# Mutations in a nanobody designed against a HigA family antidote protein

The target was the addiction module antidote protein, HigA family, from Oxalobacteraceae.

Target sequence: MITMHPGEYLSEVYLEPLGMTQSDLAKRLQVDKSSVSRVISGKADLSAEMAVRLSNVFDLSAEAWMEMQATHSLMLARKSFAVVKLFRTQR

Starting nanobody, numbered sequentially along the chain: QVQLQESGGGLVQPGGSLRLSCAASGFTFSKAWMSWVRQAPGEGREWVSYILRSSGKTYYADSVKGRFTIARDNVKNTLYLLMDSLKSDDTAVYYCARLTPWNLFDFGNEEGVVWGQGTQVTVSS

Structure prediction before any mutation:
């Protein structure tokens, strides 16, 4: 599965095309610039509060932001564990 | 009109290499998220690789990671897929595709994707 961190999606899909800086975004979201910077760089997970704030600025729902974060977090967790399925696909 | 034209497919032995090319026209190539998708006979489409427009970061399916390389040339408006250590399981029609933001979010949603005509890659002894 190929997945993207929500911060990378935010930068690629919204900030760069709109010419919006991280500082501009932080002002619109009413959060510290450091909060935006950490999400964009992938150093912090996108929180539910941030997802709601983003949904008020952009056209992606809070639920979609959280789904993207969950998918990315699961991808990372799966790479950290060499898990073997308990229920193998029958042929 | 937006057009994607693949080339470079062919018949190759296992362990061999191929370079696929995708010539793009009708849109600003440097501002597009680009991808390779393949479809084996009788199967659904499989996501192979994509490359971001701004960062240029590349992503690969686990099945091809370490063997395939996606690259773009924004001067020539061309997307490449360099394929090494080819296996019989790599036999498929390979499509170049221009993605939308919705595809980056949900690759199952193909609305708005622009597809090339495809190029056949056959890996057989």
């Amino acid at each position: 599965m190929i997945t993207m961190h929500p911060g990378e999606y935010l930068s690629e899909v919204y900030l760069e095309p709109l010419g919006m800086t991280q500082s501009d975004l932080a002002k619109r979201l009413q959060v510290d610039k450091s909060s935006v910077s950490r999400v964009i760089s992938g150093k912090a997970d996108l929180s539910a509060e941030m997802a709601v704030r983003l949904s008020n600025v952009f056209d992606l729902s809070a639920e979609a932001w959280m789904e993207m974060q969950a998918t990315h977090s699961l991808m990372l967790a799966r790479k950290s564990f060499a898990v073997v399925k308990l229920f193998r696909t029958q042929r | 009109q937006v057009q994607l034209q693949e080339s470079g497919g062919g018949l190759v032995q296992p362990g061999g290499s191929l370079r696929l090319s995708c010539a793009a026209s009708g849109f600003t190539f440097s501002k597009a998220w680009m991808s390779w998708v393949r479809q084996a006979p009788g199967e659904g489409r499989e996501w192979v690789s994509y490359i971001l427009r701004s960062s240029g970061k590349t992503y690969y399916a686990d099945s091809v990671k370490g063997r395939f390389t996606i690259a773009r040339d924004n001067v020539k408006n061309t997307l490449y897929l360099l394929m090494d250590s080819l296996k019989s399981d790599d036999t498929a029609v390979y499509y170049c595709a221009r993605l939308t933001p919705w595809n980056l979010f949900d690759f199952g949603n193909e609305e708005g994707v622009v597809w090339g005509q495809g190029t056949q890659v056959t890996v057989s002894s």

Every structure and every effect on binding described here was predicted by computation, not measured.

Round 1. Leu52Trp, in the nanobody's CDR2 loop, underperformed the starting design in silico. Leucine had rested against target Met4, Glu8 and Glu12, whereas the mutant could not be placed reliably on the target. The much larger indole probably did not fit the space between those side chains.

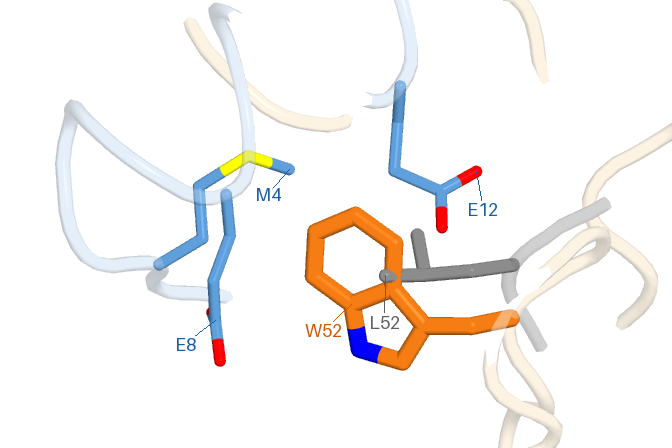
Leu52Trp beside target Met4, Glu8 and Glu12, with the old side chain in gray, the new one in orange and target residues in blue. Here and below, any dashes link polar atoms that lie close in one sampled model; some don't hold up in repeat predictions, and the text doesn't count them.

Round 2. With Pro101Leu, in CDR3, the modelled interface deteriorated. Proline had touched target Val13 and made a backbone hydrogen bond to target Tyr9. No trustworthy binding geometry emerged with leucine, perhaps because proline's rigid ring had held the loop in shape for both contacts.

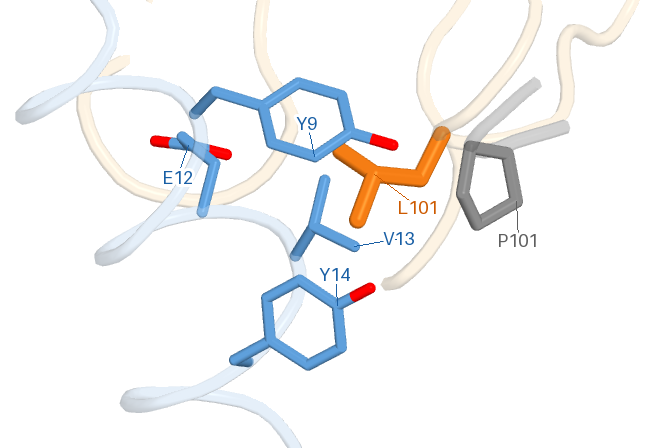
Pro101Leu, laid onto the earlier design's pose, with target Tyr9, Glu12, Val13 and Tyr14.

Round 3. Phe107Pro, in CDR3, matched the incumbent in silico and was not kept. The residue's contact shifted from target Ile2 to Met1. Binder Trp47 and Tyr50 also left Ile2, and binder Trp33 stopped packing against target Glu12. Packing around the target's N-terminus appeared able to rearrange at little cost.

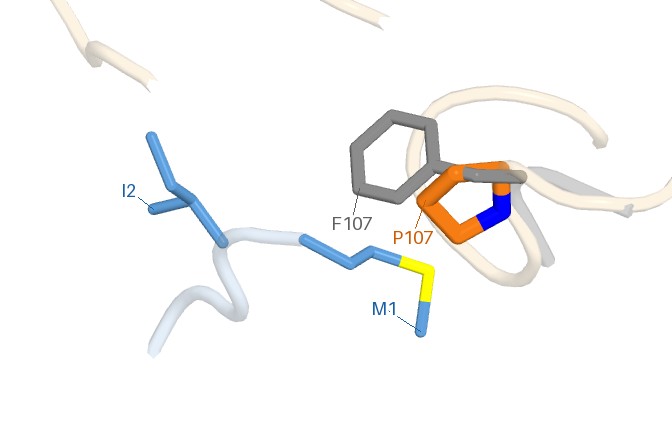
Phe107Pro with target Met1 and Ile2.

Round 4. The CDR1 mutation Trp33Val underperformed in silico. Tryptophan had hydrogen-bonded to target Glu12 and lain against both Glu12 and Val13, while the valine variant had no dependable placement. Valine lacks the indole's reach and its NH donor, and either loss could have mattered.

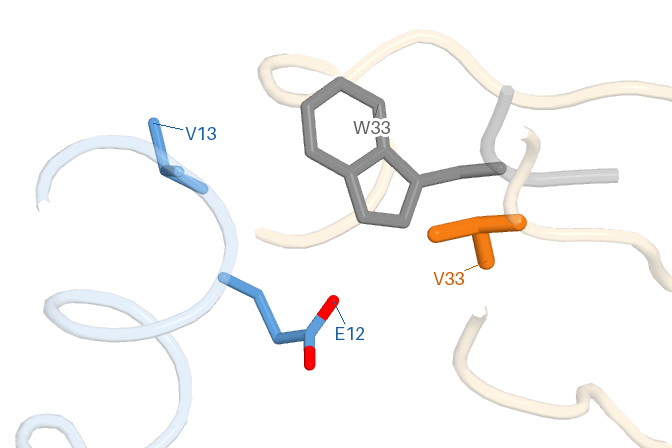
Trp33Val with target Glu12 and Val13.

Round 5. Tyr50Phe/Leu104Ile, spanning CDR2 and CDR3, left the modelled interface about as good as before, and the incumbent stayed. Isoleucine preserved leucine's contacts with target Met4 and Tyr9, while phenylalanine kept target Met4 but lost Ile2. Binder Tyr59 gained Met4, and binder Trp33 lost its packing against target Glu12. Both mutations conserved hydrophobic bulk, which may explain why the pair was tolerated.

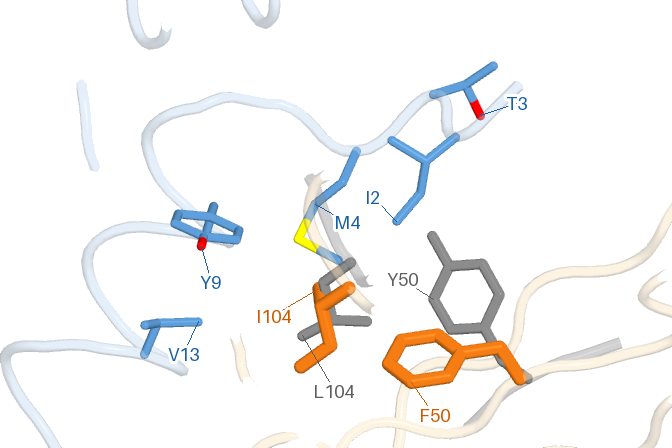
Tyr50Phe/Leu104Ile with target Ile2, Thr3, Met4, Tyr9 and Val13.

Round 6. Tyr59Val, in CDR2, performed on a par with the incumbent in silico and was set aside. Tyrosine had contacted target Ile2 and hydrogen-bonded to target Glu8, whereas valine only grazed Ile2. New packing of binder Lys57 against Glu8, and of binder Phe105 against target Glu67, may have compensated.

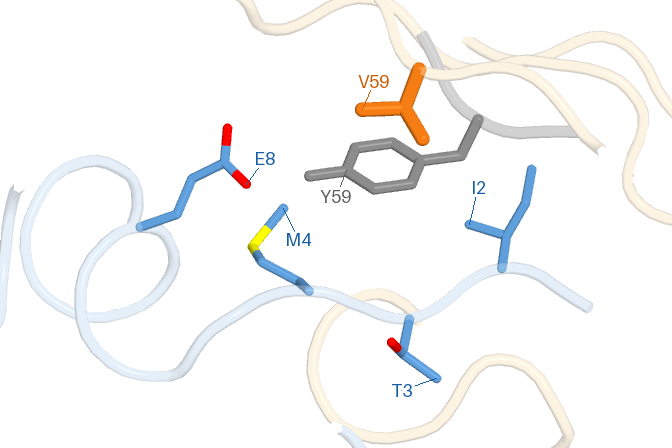
Tyr59Val with target Ile2, Thr3, Met4 and Glu8.

Round 7. Ser54Ala, in CDR2, outperformed the starting design in silico and became the incumbent. Alanine gave up serine's hydrogen bond to target Glu16 but still packed there and retained the backbone bond to target Glu12. Binder Trp33 and Trp47 lost packing against target Glu12 and Ile2, respectively. These losses do not explain the gain, though the hydroxyl may have cost more to desolvate than its bond repaid.

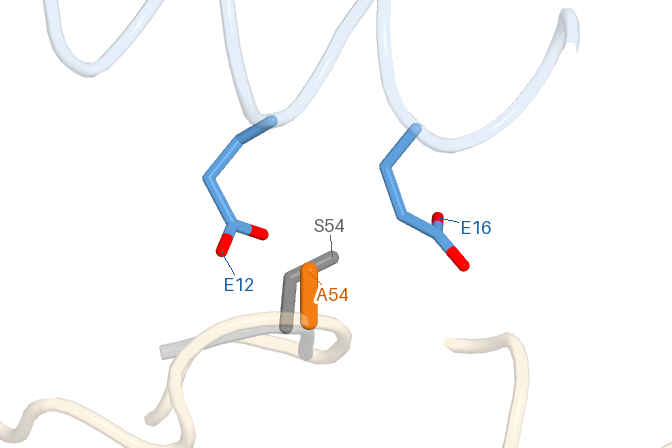
Ser54Ala with target Glu12 and Glu16.

Round 8. After Trp102Arg, in CDR3, the modelled interface improved, and the mutation was carried forward. Tryptophan had only brushed target Leu60, arginine only brushed target Tyr9, and binder Phe105 lost contact with target Ala64. The contacts offer no clear reason, but a charged residue may suit this peripheral position better than a large aromatic.

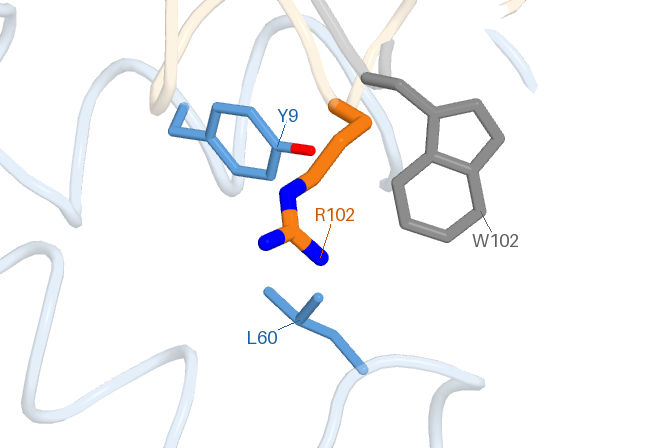
Trp102Arg with target Tyr9 and Leu60.

Round 9. Ala54Tyr, in CDR2, made no appreciable difference in silico, so alanine remained. Tyrosine kept the backbone bond to target Glu12 and extended the packing from target Glu16 to Glu12 and Pro17, while binder Trp33 regained its Glu12 packing. However, binder Arg53 lost its salt bridge to Glu16 and binder Ser55 a hydrogen bond to Glu12. The gains and losses plausibly cancelled.

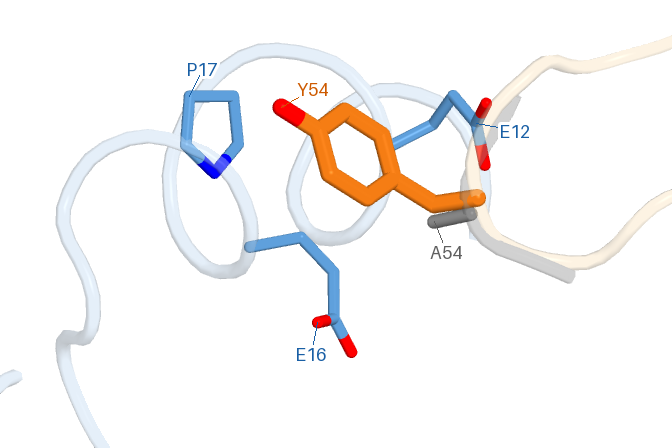
Ala54Tyr with target Glu12, Glu16 and Pro17.

Round 10. Phe105Lys, in CDR3, made the modelled interface deteriorate. Lysine reached the same target residues as phenylalanine: Tyr9, Leu60 and Met68. That patch is largely nonpolar, so a charged, flexible chain was probably a poor substitute for a flat ring. Among other shifts, binder Tyr59 lost its packing against target Ile2 and Met4.

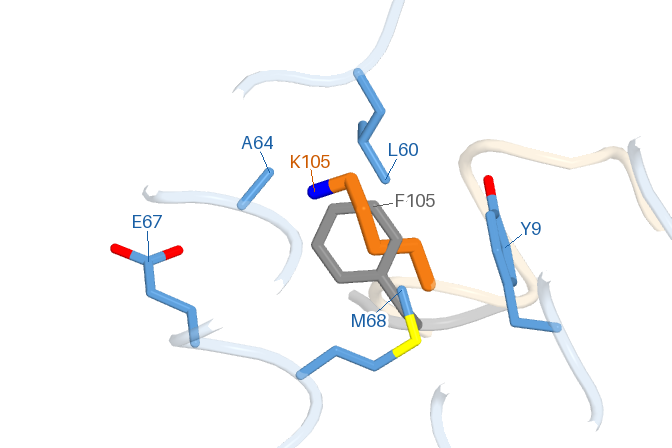
Phe105Lys with target Tyr9, Leu60, Ala64, Glu67 and Met68.

Round 11. Arg53Val, in CDR2, underperformed the incumbent in silico. Valine retained the backbone bond to target Glu12 but could not replace the salt bridge to target Glu16. Binder Ser55 lost a hydrogen bond to Glu12 and binder Tyr59 left target Met4, although binder Trp33 gained packing against Glu12. In this background, the lost polar contacts seemingly went uncompensated.

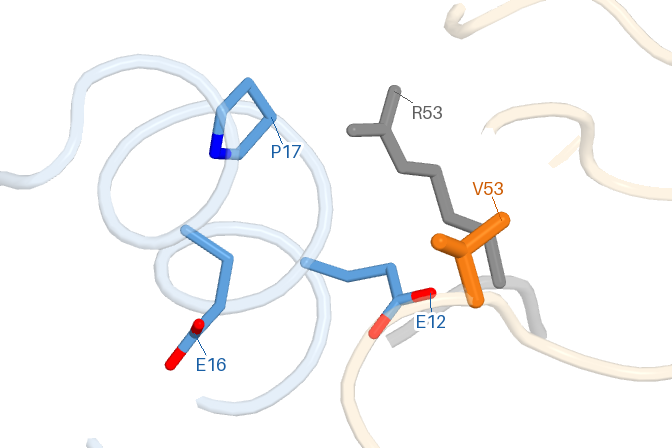
Arg53Val with target Glu12, Glu16 and Pro17.

Round 12. With Tyr50Pro, in CDR2, the design outperformed the incumbent in silico and replaced it. Tyrosine had bonded to the backbone of target Ile2 and touched target Met4, whereas proline simply rested against Ile2. Target Glu8 exchanged its bonds with binder Lys57 and Tyr59 for one with Ser55, and binder Phe105 gained target Ala64 and Glu67. The benefit may have come from this wider resettling of the loops.

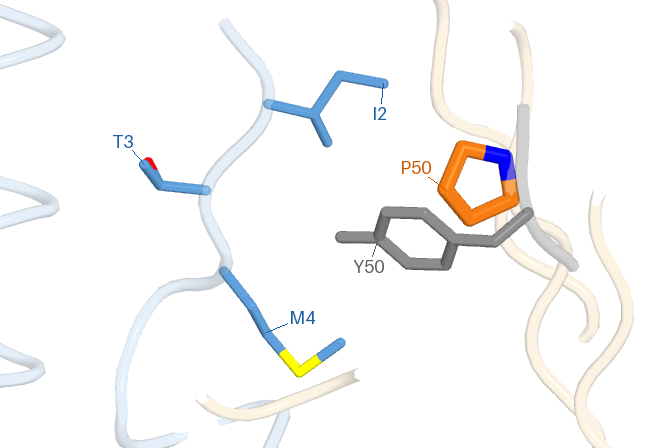
Tyr50Pro with target Ile2, Thr3 and Met4.

Round 13. When Ser55His was introduced in CDR2, the modelled interface deteriorated. Serine had hydrogen-bonded to target Glu8 and Glu12, with a further backbone bond to Glu12. Histidine merely skimmed target Glu16, and binder Arg53 lost its salt bridge there, though binder Lys57 recovered one with Glu8. The imidazole was probably too bulky to sit where the hydroxyl had linked two carboxylates.

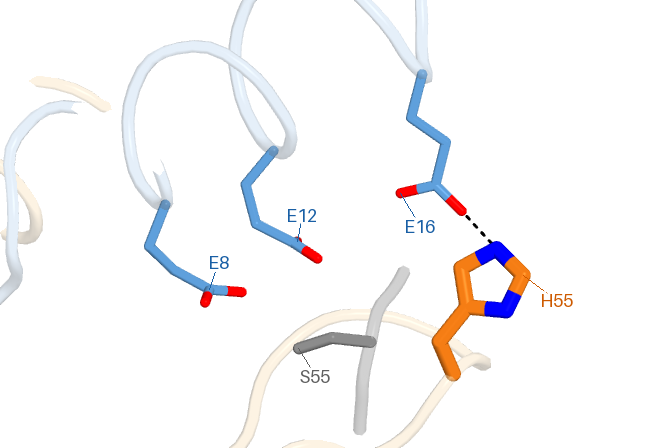
Ser55His with target Glu8, Glu12 and Glu16.

Round 14. Trp33Tyr, in CDR1, underperformed in silico by a wide margin. The hydrogen bond moved from the side chain of target Glu12 to its backbone, and contact with target Val13 disappeared. Binder Phe107 lost target Met4, while binder Lys57 regained its salt bridge to target Glu8. Together with round 4, this suggested that the site depended on the indole's particular shape and donor position.

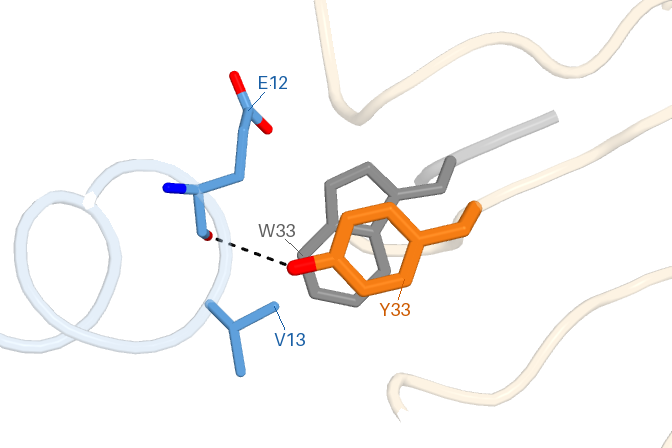
Trp33Tyr with target Glu12 and Val13.

Round 15. Phe107Tyr, in CDR3, caused the modelled interface to deteriorate. Phenylalanine had by now spread over target Ile2, Thr3 and Met4, but tyrosine reached only Ile2, and binder Phe105 lost target Ala64 and Glu67. The added hydroxyl may have displaced the ring and its loop. Since proline had been tolerated in an earlier background, polarity was a likelier problem than any strict need for phenylalanine.

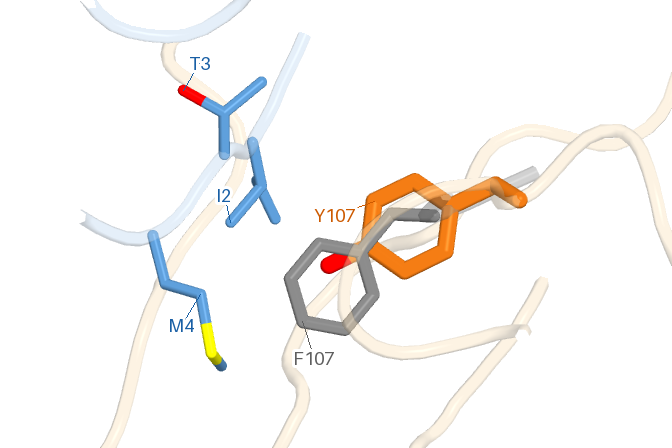
Phe107Tyr with target Ile2, Thr3 and Met4.

Round 16. The CDR3 mutation Phe105His underperformed in silico. Histidine kept target Tyr9 and Met68 but traded Ala64 and Glu67 for Leu60, and binder Phe107 slipped off target Thr3 and Met4. As with lysine, a more polar side chain seemed ill suited to this hydrophobic patch, even when it supplied a ring.

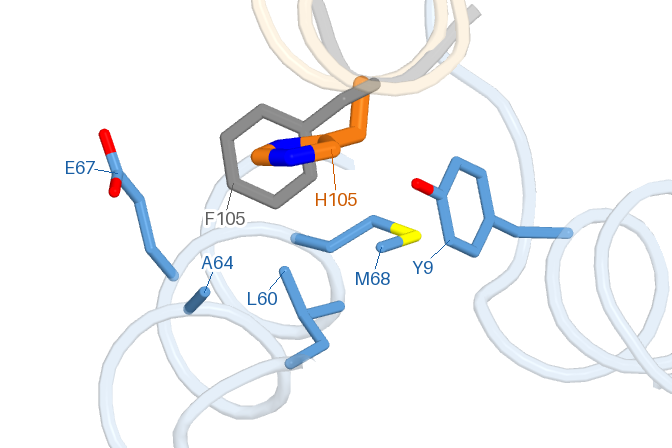
Phe105His with target Tyr9, Leu60, Ala64, Glu67 and Met68.

Round 17. With Leu52Tyr, in CDR2, the modelled interface deteriorated sharply. Leucine had still been nestled among target Met4, Glu8 and Glu12, and the mutant yielded no credible docked arrangement. This echoed the tryptophan result and pointed to a space too tight for large aromatics.

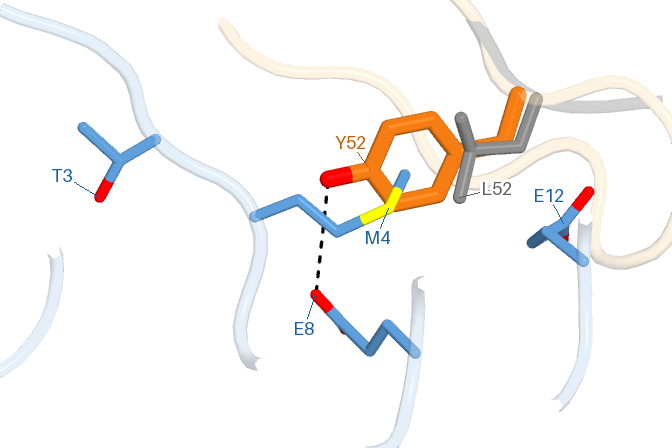
Leu52Tyr with target Thr3, Met4, Glu8 and Glu12.

Round 18. Arg53Val/Ala54Tyr, in CDR2, outperformed the incumbent in silico and was kept. Both positions retained their backbone bonds to target Glu12. The salt bridge to target Glu16 was lost, as was a bond from binder Ser55 to Glu12, while tyrosine covered target Glu12, Glu16 and Pro17. Separately, Arg53Val had underperformed and Ala54Tyr had been neutral. Because Ala54Tyr alone had already broken the salt bridge, arginine may have had little left to offer beside it. Both single mutations preceded Tyr50Pro, however, so the changed background could also have been responsible.

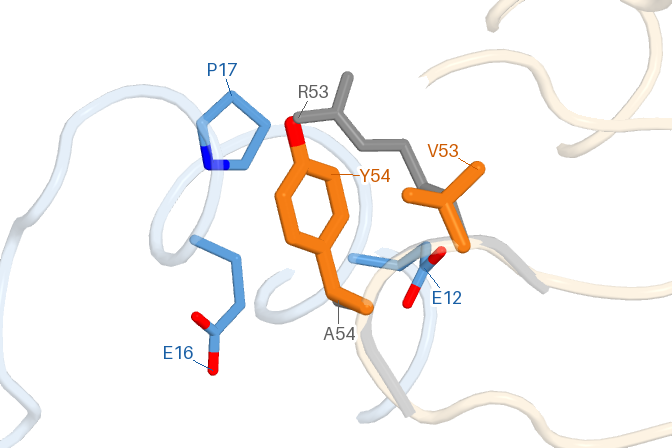
Arg53Val/Ala54Tyr with target Glu12, Glu16 and Pro17.

The best design overall came from round 18 and carried Tyr50Pro/Arg53Val/Ser54Tyr/Trp102Arg relative to the start. It far outperformed the starting nanobody in silico, and its interface was predicted with confidence.

Final sequence: QVQLQESGGGLVQPGGSLRLSCAASGFTFSKAWMSWVRQAPGEGREWVSPILVYSGKTYYADSVKGRFTIARDNVKNTLYLLMDSLKSDDTAVYYCARLTPRNLFDFGNEEGVVWGQGTQVTVSS

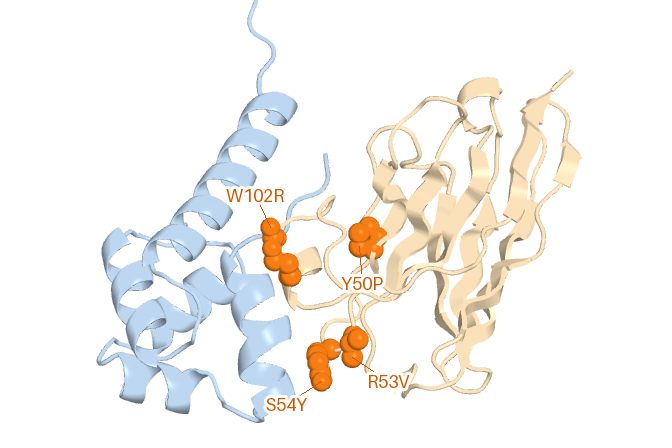
The final complex, with the target in pale blue, the binder in pale orange and side chains that differ from the start as orange spheres.

Along the target's acidic helical face of Glu8, Glu12 and Glu16, the predictions favored close fit and well-placed hydrogen bonds. In the binder, that meant tryptophan at 33 to meet target Glu12 and Val13, an aliphatic leucine at 52, a small hydroxyl at 55, and backbone bonds from positions 53 to 55 converging on Glu12. A salt bridge to Glu16 was dispensable in the design that combined binder Pro50, Val53 and Tyr54.

On the target's nonpolar surface, the predictions favored binder Pro101 beside target Tyr9 and Val13, binder Phe105 against target Tyr9 and Met68, and nonpolar residues at binder positions 104 and 107 near target Met4 and Ile2. Binder positions 50, 54 and 59 were more permissive, and the peripheral position 102 did better with arginine than tryptophan. The changes to avoid were large aromatics at 52, histidine at 55, smaller replacements for Trp33, leucine at 101, and added charge or polarity at 105 and 107.